# Editing a minibinder against a bacterial YkgJ family cysteine cluster protein

Target, a bacterial YkgJ family cysteine cluster protein: MEPWYREGLRFECLRCGNCCSGRPGHVWVTDGEIKTIADYLEIPEPEFRERYVIRVGEGGMSLAERFNHDCIFFNRTHGCVIYPVRPRQCRTWPFWRAVLLAPEIWDEMARSCPGIGRGRTYRLEEIEALADSA

Starting binder: YEEIEKELLEALRDYFTRLGSRRRFRKFLRYYRSNKRLRRRLVREFRKAKSPEALNRFLIRIFVRFFIYRRW

Structure prediction before any mutation:
Amino acid sequence: MEPWYREGLRFECLRCGNCCSGRPGHVWVTDGEIKTIADYLEIPEPEFRERYVIRVGEGGMSLAERFNHDCIFFNRTHGCVIYPVRPRQCRTWPFWRAVLLAPEIWDEMARSCPGIGRGRTYRLEEIEALADSA
Amino acid sequence: YEEIEKELLEALRDYFTRLGSRRRFRKFLRYYRSNKRLRRRLVREFRKAKSPEALNRFLIRIFVRFFIYRRW
Repeated sequence: MEPWYREGLRFECLRCGNCCSGRPGHVWVTDGEIKTIADYLEIPEPEFRERYVIRVGEGGMSLAERFNHDCIFFNRTHGCVIYPVRPRQCRTWPFWRAVLLAPEIWDEMARSCPGIGRGRTYRLEEIEALADSA
Repeated sequence: YEEIEKELLEALRDYFTRLGSRRRFRKFLRYYRSNKRLRRRLVREFRKAKSPEALNRFLIRIFVRFFIYRRW
């Protein structure tokens, strides 16, 4: 059975910040991503981990949140201040397996992400590659 | 009261099964059973879903809250 998105899907990040703000959530990061972000910010990795990374449950690591649940690296004036090195989770949005399970879920995400349905068309093969890497 | 909660859980199980994701339903259910405030809130919200469209949106929003925003 071919996926419902076999003809492709349109997306373009408009840097609106809705995925980075306003609700509890986790931005999962690996040790490699922590190093990459710390290097980008020119912060020693131990200091970066102490200030910007929290442990969640058994072994999960997430970027910290502000009190209002914004990602610690989201600034309402400048957007994501680590955009060029943002984690894989953020880099592959909206092409996550959970979002792709059904068209009504994709459509629901379009209500909060204005880039869904805009920009270039990602072909089936591209979507599958992003979903596998997410 | 208990019948409404049973109907809620059946609707969620059926929805997650239709998505092909019974594993996600089991993960949700473990959390749901341990959280009395969530149980009461969801039962209350389920009762407010008066139409098929409202019910469908309610089910979608539960999936989105836990498996997209929280990334369970």

All structures and binding effects described here were computed, and none was observed experimentally.

## 1. L19→A/R24→Q/F63→Y

In the starting binder, the first baseline, L19 on helix 1 rested against target L101 and I105. Binder F63 on helix 4 met the same pair plus A98, while R24 on helix 2 grazed target A98 and L101.

This mutant was predicted to bind far more weakly than the baseline, and it could not be placed reliably on the target. Shortening the leucine and adding a hydroxyl to the phenyl ring may both have spoiled the fit to this nonpolar patch.

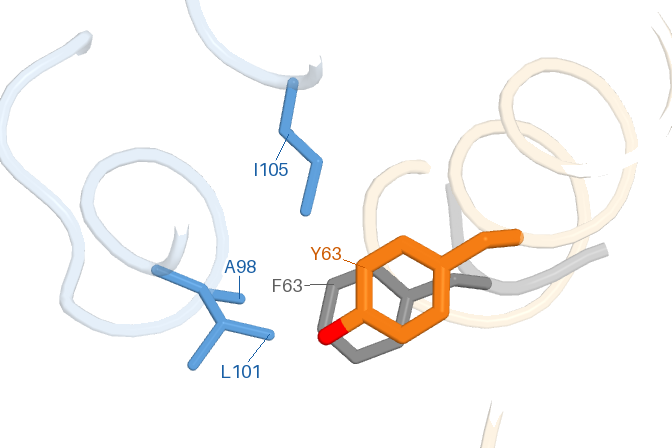
Binder edit F63→Y beside target A98, L101 and I105, with the old side chain gray, the new one orange and target residues blue. The close-ups each come from a single predicted structure, whose polar contacts are dashed; some don't hold up in repeat predictions, and the text doesn't count them.

## 2. L19→W/F63→Y/R71→F

Binder L19 and F63 shared target L101 and I105. R71, in the binder's terminal loop, lay against target W28, Q89 and W96 and hydrogen-bonded to Q89.

Were the binder to take on these edits, the predicted result would be a large loss of binding. No dependable pose emerged. Tryptophan may have crowded the patch, although F63→Y, shared with the previous mutant, was equally suspect.

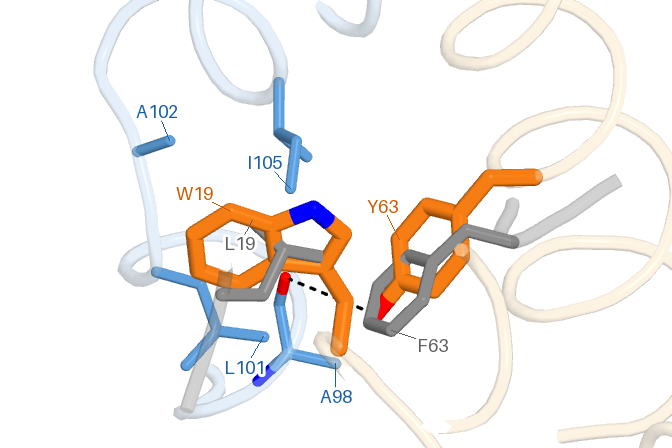
Binder edits F63→Y and L19→W near target A98, L101, A102 and I105.

## 3. D14→K/I60→V/R70→Q

Binder I60 on helix 4 leaned on target E104 and E108. D14 on helix 1 had no lasting target contact, and loop residue R70 brushed target P24, H26 and W28.

Predicted affinity improved, and all three edits entered the baseline. V60 kept both glutamates and added target I105. Binder Y15 gained a hydrogen bond to target E104, and binder V64 reached target E108. K14 stayed clear of the target and Q70 remained peripheral. The smaller valine may have let the helices settle closer, but its effect was not isolated.

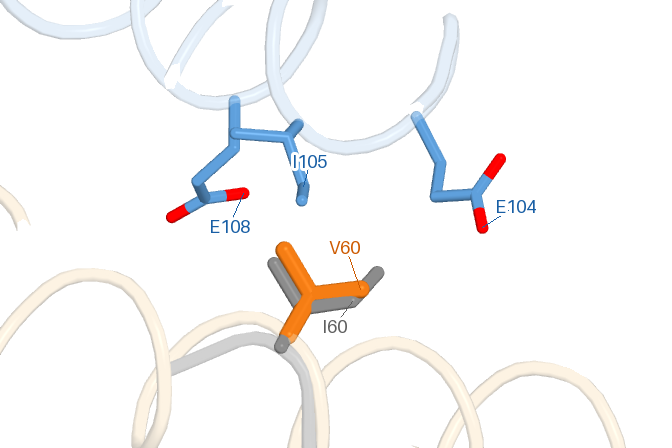
Binder edit I60→V beside target E104, I105 and E108.

## 4. L19→I/V64→H/R71→S

Binder L19 contacted target L101 and I105, V64 on helix 4 met target E108 and M109, and R71 lay along target Q89 and W96.

The mutant was computed to bind much more weakly than the baseline. Its position was uncertain, leaving only chemical inference: histidine put a larger, polar ring where valine had met methionine, and serine lacked arginine's reach.

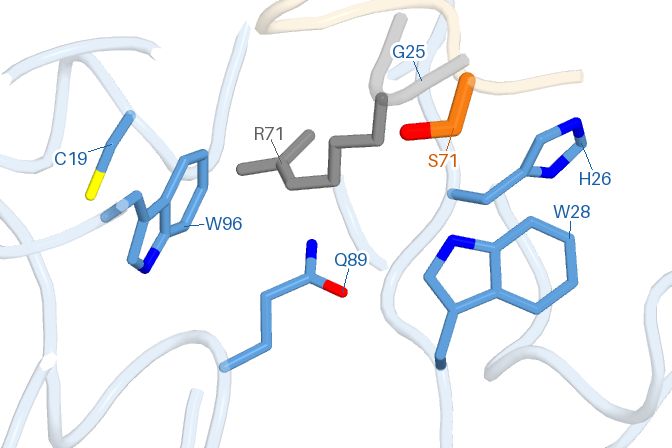
Binder edit R71→S with surrounding target residues including W28, Q89 and W96.

## 5. V60→A/F67→P/Y69→L

On binder helix 4, V60 sat against target E104, I105 and E108, and F67 skimmed target A98. Y69 touched target R23 and M109 and hydrogen-bonded to S112.

With these edits, the binder was expected to suffer a large loss of binding. No credible complex was obtained. Proline, lacking a backbone amide hydrogen, could have distorted the helix, while the other edits removed nonpolar surface and a hydroxyl.

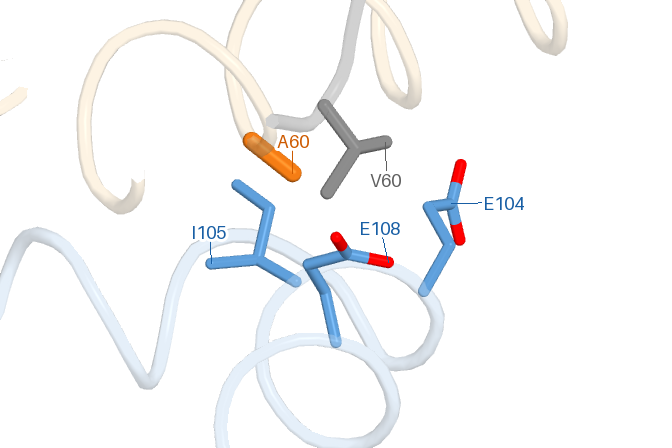
Binder edit V60→A near target E104, I105 and E108.

## 6. R24→V/V64→M

Binder R24 only grazed target A98 and L101, whereas V64 fitted against target E108 and M109.

Predicted affinity fell sharply from the baseline, and the binding mode was unresolved. Methionine is nonpolar like valine but longer, so limited room at position 64 was a plausible cause, although R24→V could also have contributed.

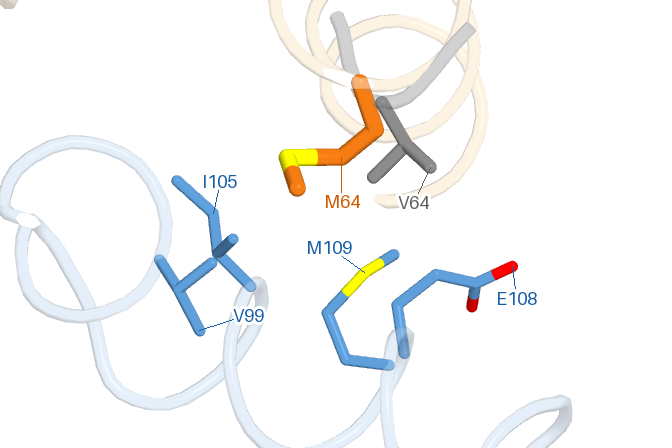
Binder edit V64→M among target V99, I105, E108 and M109.

## 7. Y15→K/R71→I

Binder Y15 on helix 1 hydrogen-bonded to target E104, and R71 rested on target Q89 and W96.

This binder was predicted to bind far more weakly than the baseline. K15 formed a salt bridge with target E104, and I71 met target P24. Binder R24 settled against target A98 and binder N56 hydrogen-bonded to target E104, but binder V60 lost target I105. The new polar contacts apparently did not compensate for the rearrangement.

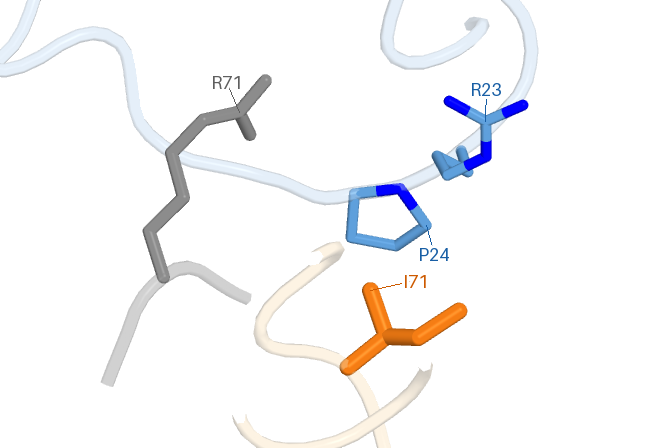
Binder edit R71→I near target R23 and P24, with the old binder laid onto the new pose.

## 8. R24→F/F67→I

Both binder residues were marginal: R24 brushed target A98 and L101, and F67 brushed A98.

Adopting this pair was predicted to bring a large loss of binding. The new side chains still only skimmed target A98, while binder R57 lost its packing against target R111, and binder V60 lost target I105. Edits at the rim may therefore have shifted how helix 4 was seated.

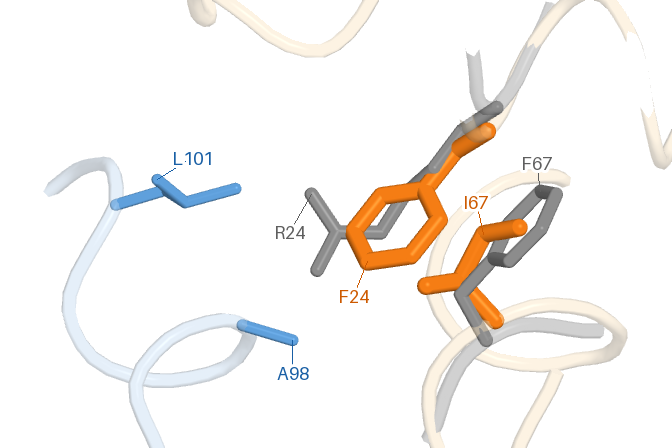
Binder edits R24→F and F67→I near target A98 and L101.

## 9. V64→F/Y69→E

Binder V64 and Y69 both touched target M109. V64 also met target E108, while Y69 lay against target R23 and hydrogen-bonded to S112.

Computed affinity was greatly diminished, with no trustworthy pose. Like histidine and methionine, phenylalanine may have been too large for position 64, and glutamate put a charge in place of a ring that had touched methionine.

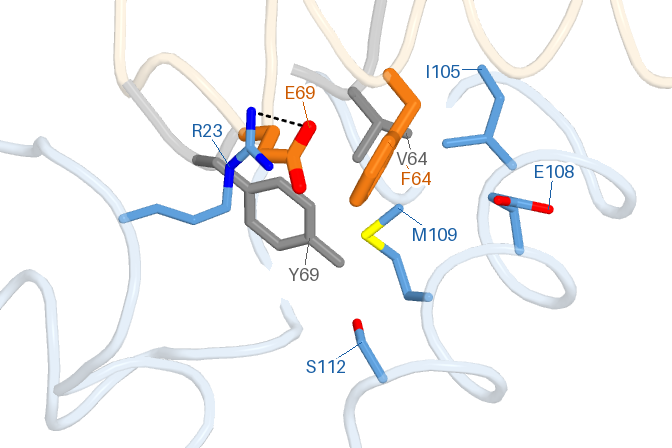
Binder edits Y69→E and V64→F near target R23, I105, E108, M109 and S112.

## 10. V60→I/F67→W/R71→V

Binder V60 contacted target E104, I105 and E108, F67 grazed target A98, and R71 lay on target Q89 and W96.

The mutant was modelled to bind more weakly than the baseline. W67 and V71 made only glancing contact, and binder Q70 gained a hydrogen bond to target W28. Restoring isoleucine removed the contact with target I105 and the bond from binder Y15 to target E104, and binder R57 lost target E108 and R111. This partial reversal of mutant 3 supported a preference for valine, without proving it.

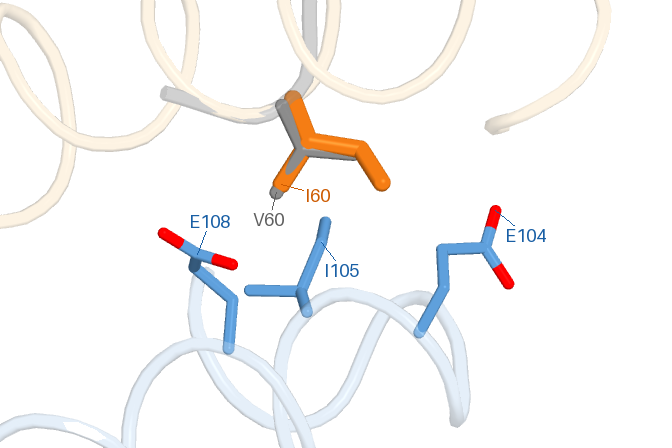
Binder edit V60→I beside target E104, I105 and E108.

## 11. Y15→H/R61→H/Q70→N

Binder Y15 hydrogen-bonded to target E104, R61 on helix 4 formed a salt bridge with target E108, and Q70 brushed target P24, G25 and H26.

Were these edits made, the expected result would be a severe loss of binding. The mutant found no well-defined position. Histidine, shorter than either residue it replaced and usually neutral, may have served both glutamates poorly.

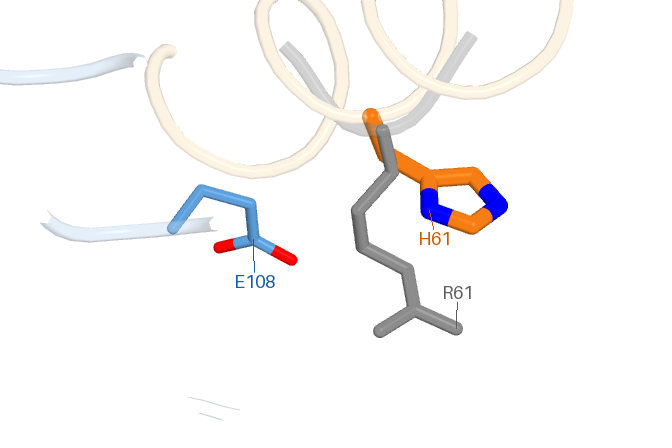
Binder edit R61→H near target E108.

## 12. R13→Y/A49→L

Neither binder R13, on helix 1, nor A49, in a loop, had a persistent contact with the target.

Predicted affinity rose above the baseline, and both edits were carried forward. Neither new residue engaged the target. Binder R71 left target Q89 and W96 for R23, a neighbor of like charge. These contacts did not explain the gain, which may have arisen within the binder's own fold.

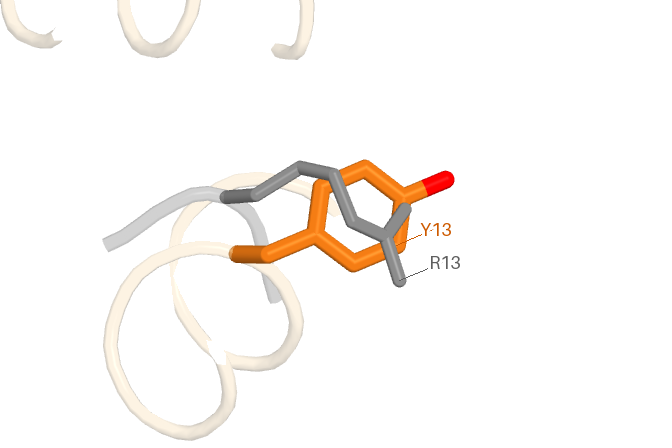
Binder edit R13→Y, with no target residue close enough to be drawn.

## 13. Y15→N/Y32→L/W72→N

Binder Y15 hydrogen-bonded to target E104. Y32 on helix 2 and the terminal W72 had no stable target contact.

This mutant was predicted to bind much more weakly than the baseline. None of the new residues held a target contact, and asparagine was probably too short to reach E104. Binder R18 formed a salt bridge with that target glutamate, and binder R71 returned to target Q89 and W96, but neither was evidently enough.

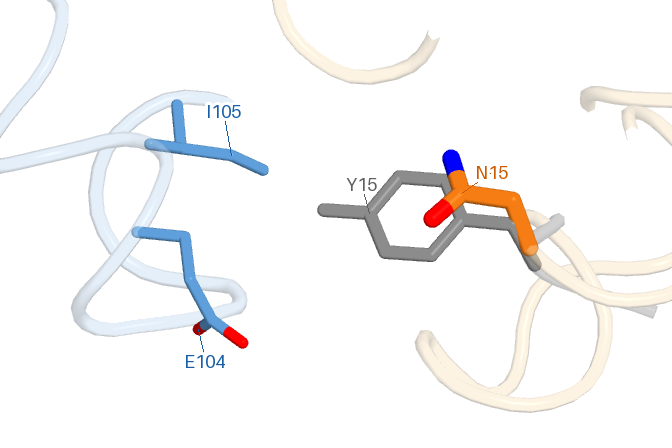
Binder edit Y15→N near target E104 and I105.

## 14. Y15→L/L19→M

On binder helix 1, Y15 bonded to target E104, and L19 rested against target L101 and I105.

Taking on both edits was computed to cause a large loss of binding. L15, unable to hydrogen-bond through its side chain, made no lasting contact. M19 kept target I105 but traded L101 for A102, suggesting that shape mattered here as well as hydrophobicity.

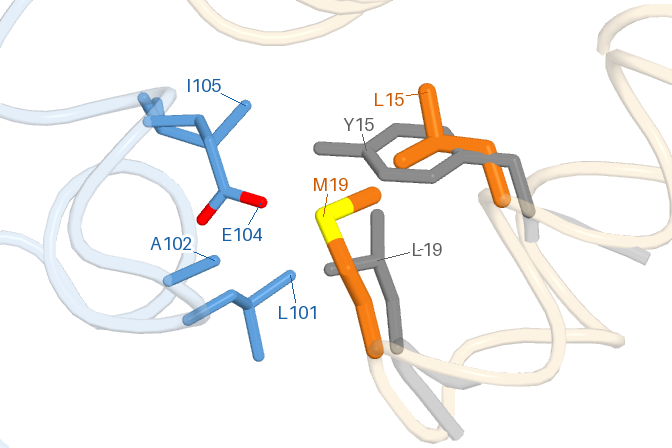
Binder edits L19→M and Y15→L near target L101, A102, E104 and I105.

## 15. E7→F/E45→Q/Y69→L

Binder E7 on helix 1 and E45 on helix 3 made no regular target contact. Y69 touched target R23 and M109 and hydrogen-bonded to S112.

Predicted affinity dropped far below the baseline. F7 and Q45 remained outside the interface, and L69 retained only target M109. The missing ring and hydroxyl offered the most direct explanation, though the other edits might have affected the fold.

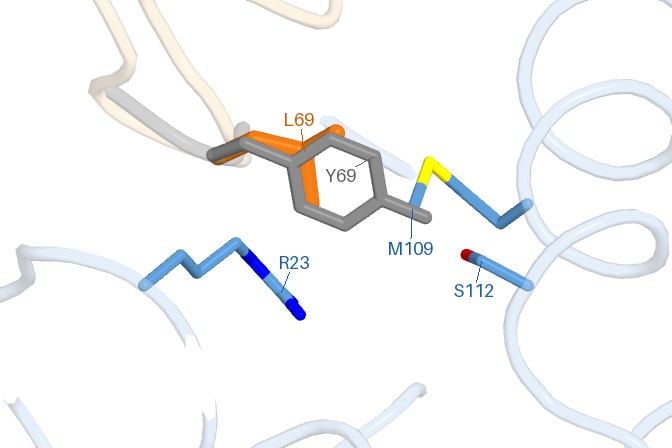
Binder edit Y69→L beside target R23, M109 and S112.

## 16. L19→K/R24→V/R61→N

Binder L19 lay against target L101 and I105. R24 skimmed target A98 and L101, and R61 by now only grazed target E108.

The mutant was expected to bind far more weakly than the baseline, and its placement was unreliable. Bringing lysine's charge to a nonpolar patch was a likely cost, inseparable from the removal of the arginines.

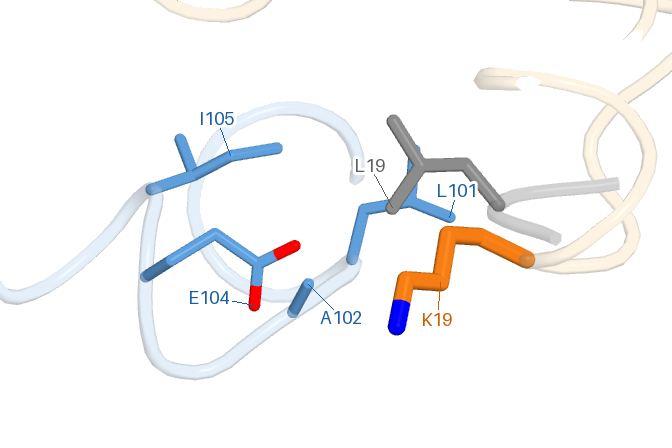
Binder edit L19→K near target L101, A102, E104 and I105.

## 17. V60→Y/R71→K

Binder V60 nestled against target E104, I105 and E108, and R71 rested beside the similarly charged target R23.

With these edits, the predicted result was a large loss of binding. No convincing pose was found. Lysine preserved the charge at position 71, so suspicion fell more on tyrosine's bulk at a site where even isoleucine had seemed less suitable than valine.

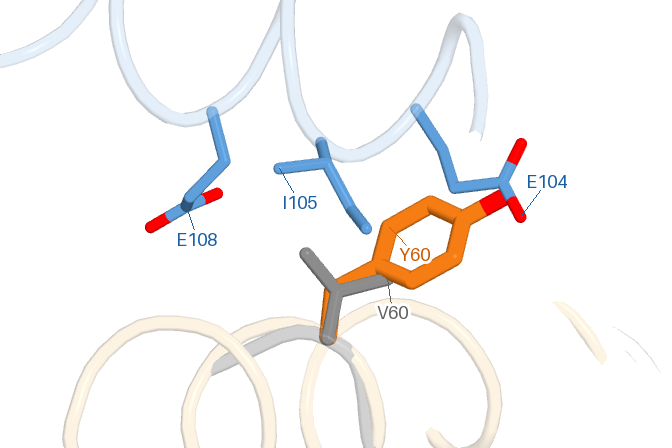
Binder edit V60→Y near target E104, I105 and E108, with the mutant laid onto the earlier design's pose.

## 18. L19→K/R57→Q/Y69→E

Binder R57 on helix 4 formed a salt bridge with target E108 and lay against the like-charged R111. Binder L19 met target L101 and I105, and Y69 engaged target R23, M109 and S112.

Modelled affinity was greatly diminished. Binder K19 formed a salt bridge with target E104 and touched L101 and A102, but lost I105. Binder E69 paired with target R23 but lost M109 and S112. Q57 made no lasting contact, binder Y15 lost its hydrogen bond, and binder R71 returned to target Q89 and W96. The new charge pairs seemed a poor exchange for the original fit.

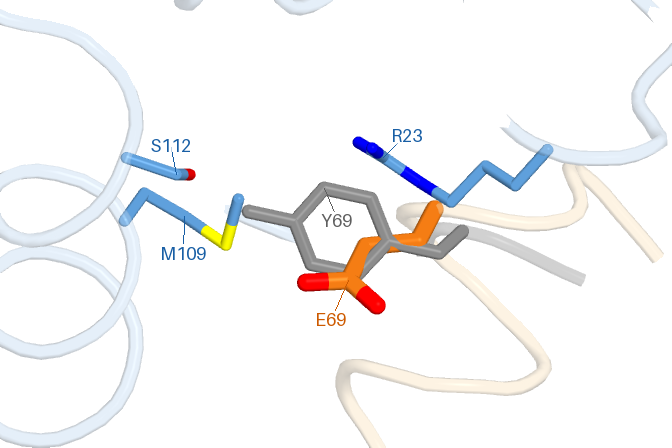
Binder edit Y69→E beside target R23, M109 and S112.

## 19. R57→Y/F67→H/R71→F

Binder R57 paired with target E108 and touched R111, F67 brushed target A98, and R71 lay against target R23.

This binder was predicted to bind much more weakly than the baseline. Y57 hydrogen-bonded to target R111 but lost E108, H67 still grazed target A98, and F71 had no lasting contact. Relieving the like-charge pairings did not suffice, perhaps because the salt bridge was worth more.

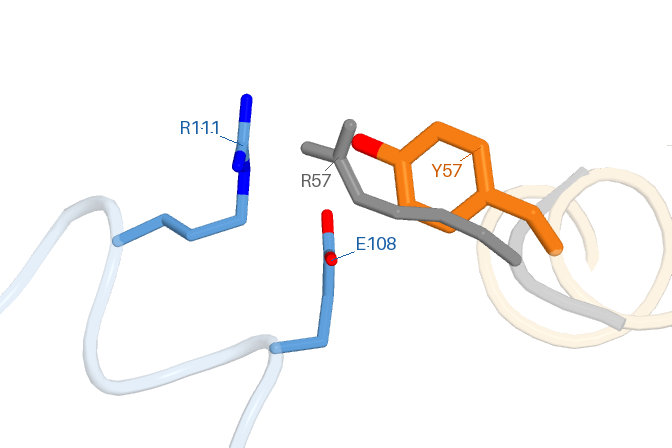
Binder edit R57→Y near target E108 and R111.

## The best design and what the target favors

The best design was mutant 12, which carried R13→Y/D14→K/A49→L/I60→V/R70→Q. It was predicted to bind better than the starting binder, with a confidently modelled interface.

Final binder: YEEIEKELLEALYKYFTRLGSRRRFRKFLRYYRSNKRLRRRLVREFRKLKSPEALNRFLVRIFVRFFIYQRW

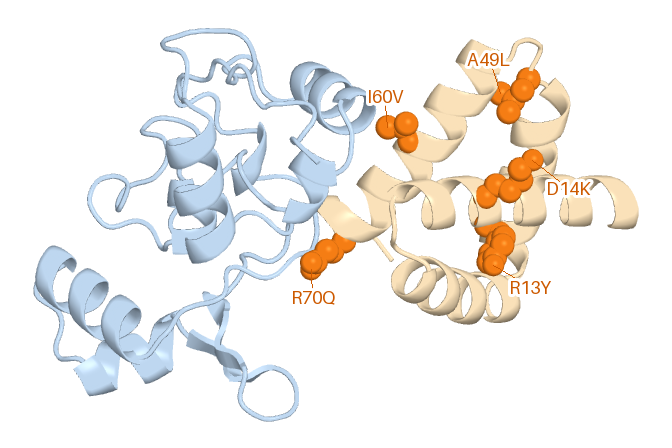
The final complex, with the target pale blue, the binder pale orange and side chains that differ from the start as orange spheres.

The predictions favored a closely fitted nonpolar core on the target's helical surface. Binder L19 and F63 covered target L101 and I105, with F63 also reaching A98. Binder I68, never edited, met target W93, A98, V99 and M109. Small, branched valines suited binder positions 60 and 64, against target E104, I105, E108 and M109.

Around this core, the predictions favored long side chains with polar tips: binder Y15 for target E104, binder R57 for target E108, and binder Y69 for target S112, with its ring against R23 and M109. Arginine remained the preferred residue at binder position 71, although its partners varied.

Because edits always came in groups, these preferences were inferences. The predictions argued against bulk at binder positions 60 and 64, against charge or altered shape at 19, against a hydroxyl at 63, and against trading either interface tyrosine for a salt bridge. Even the lightly touching positions 24 and 67 were never changed without a predicted loss.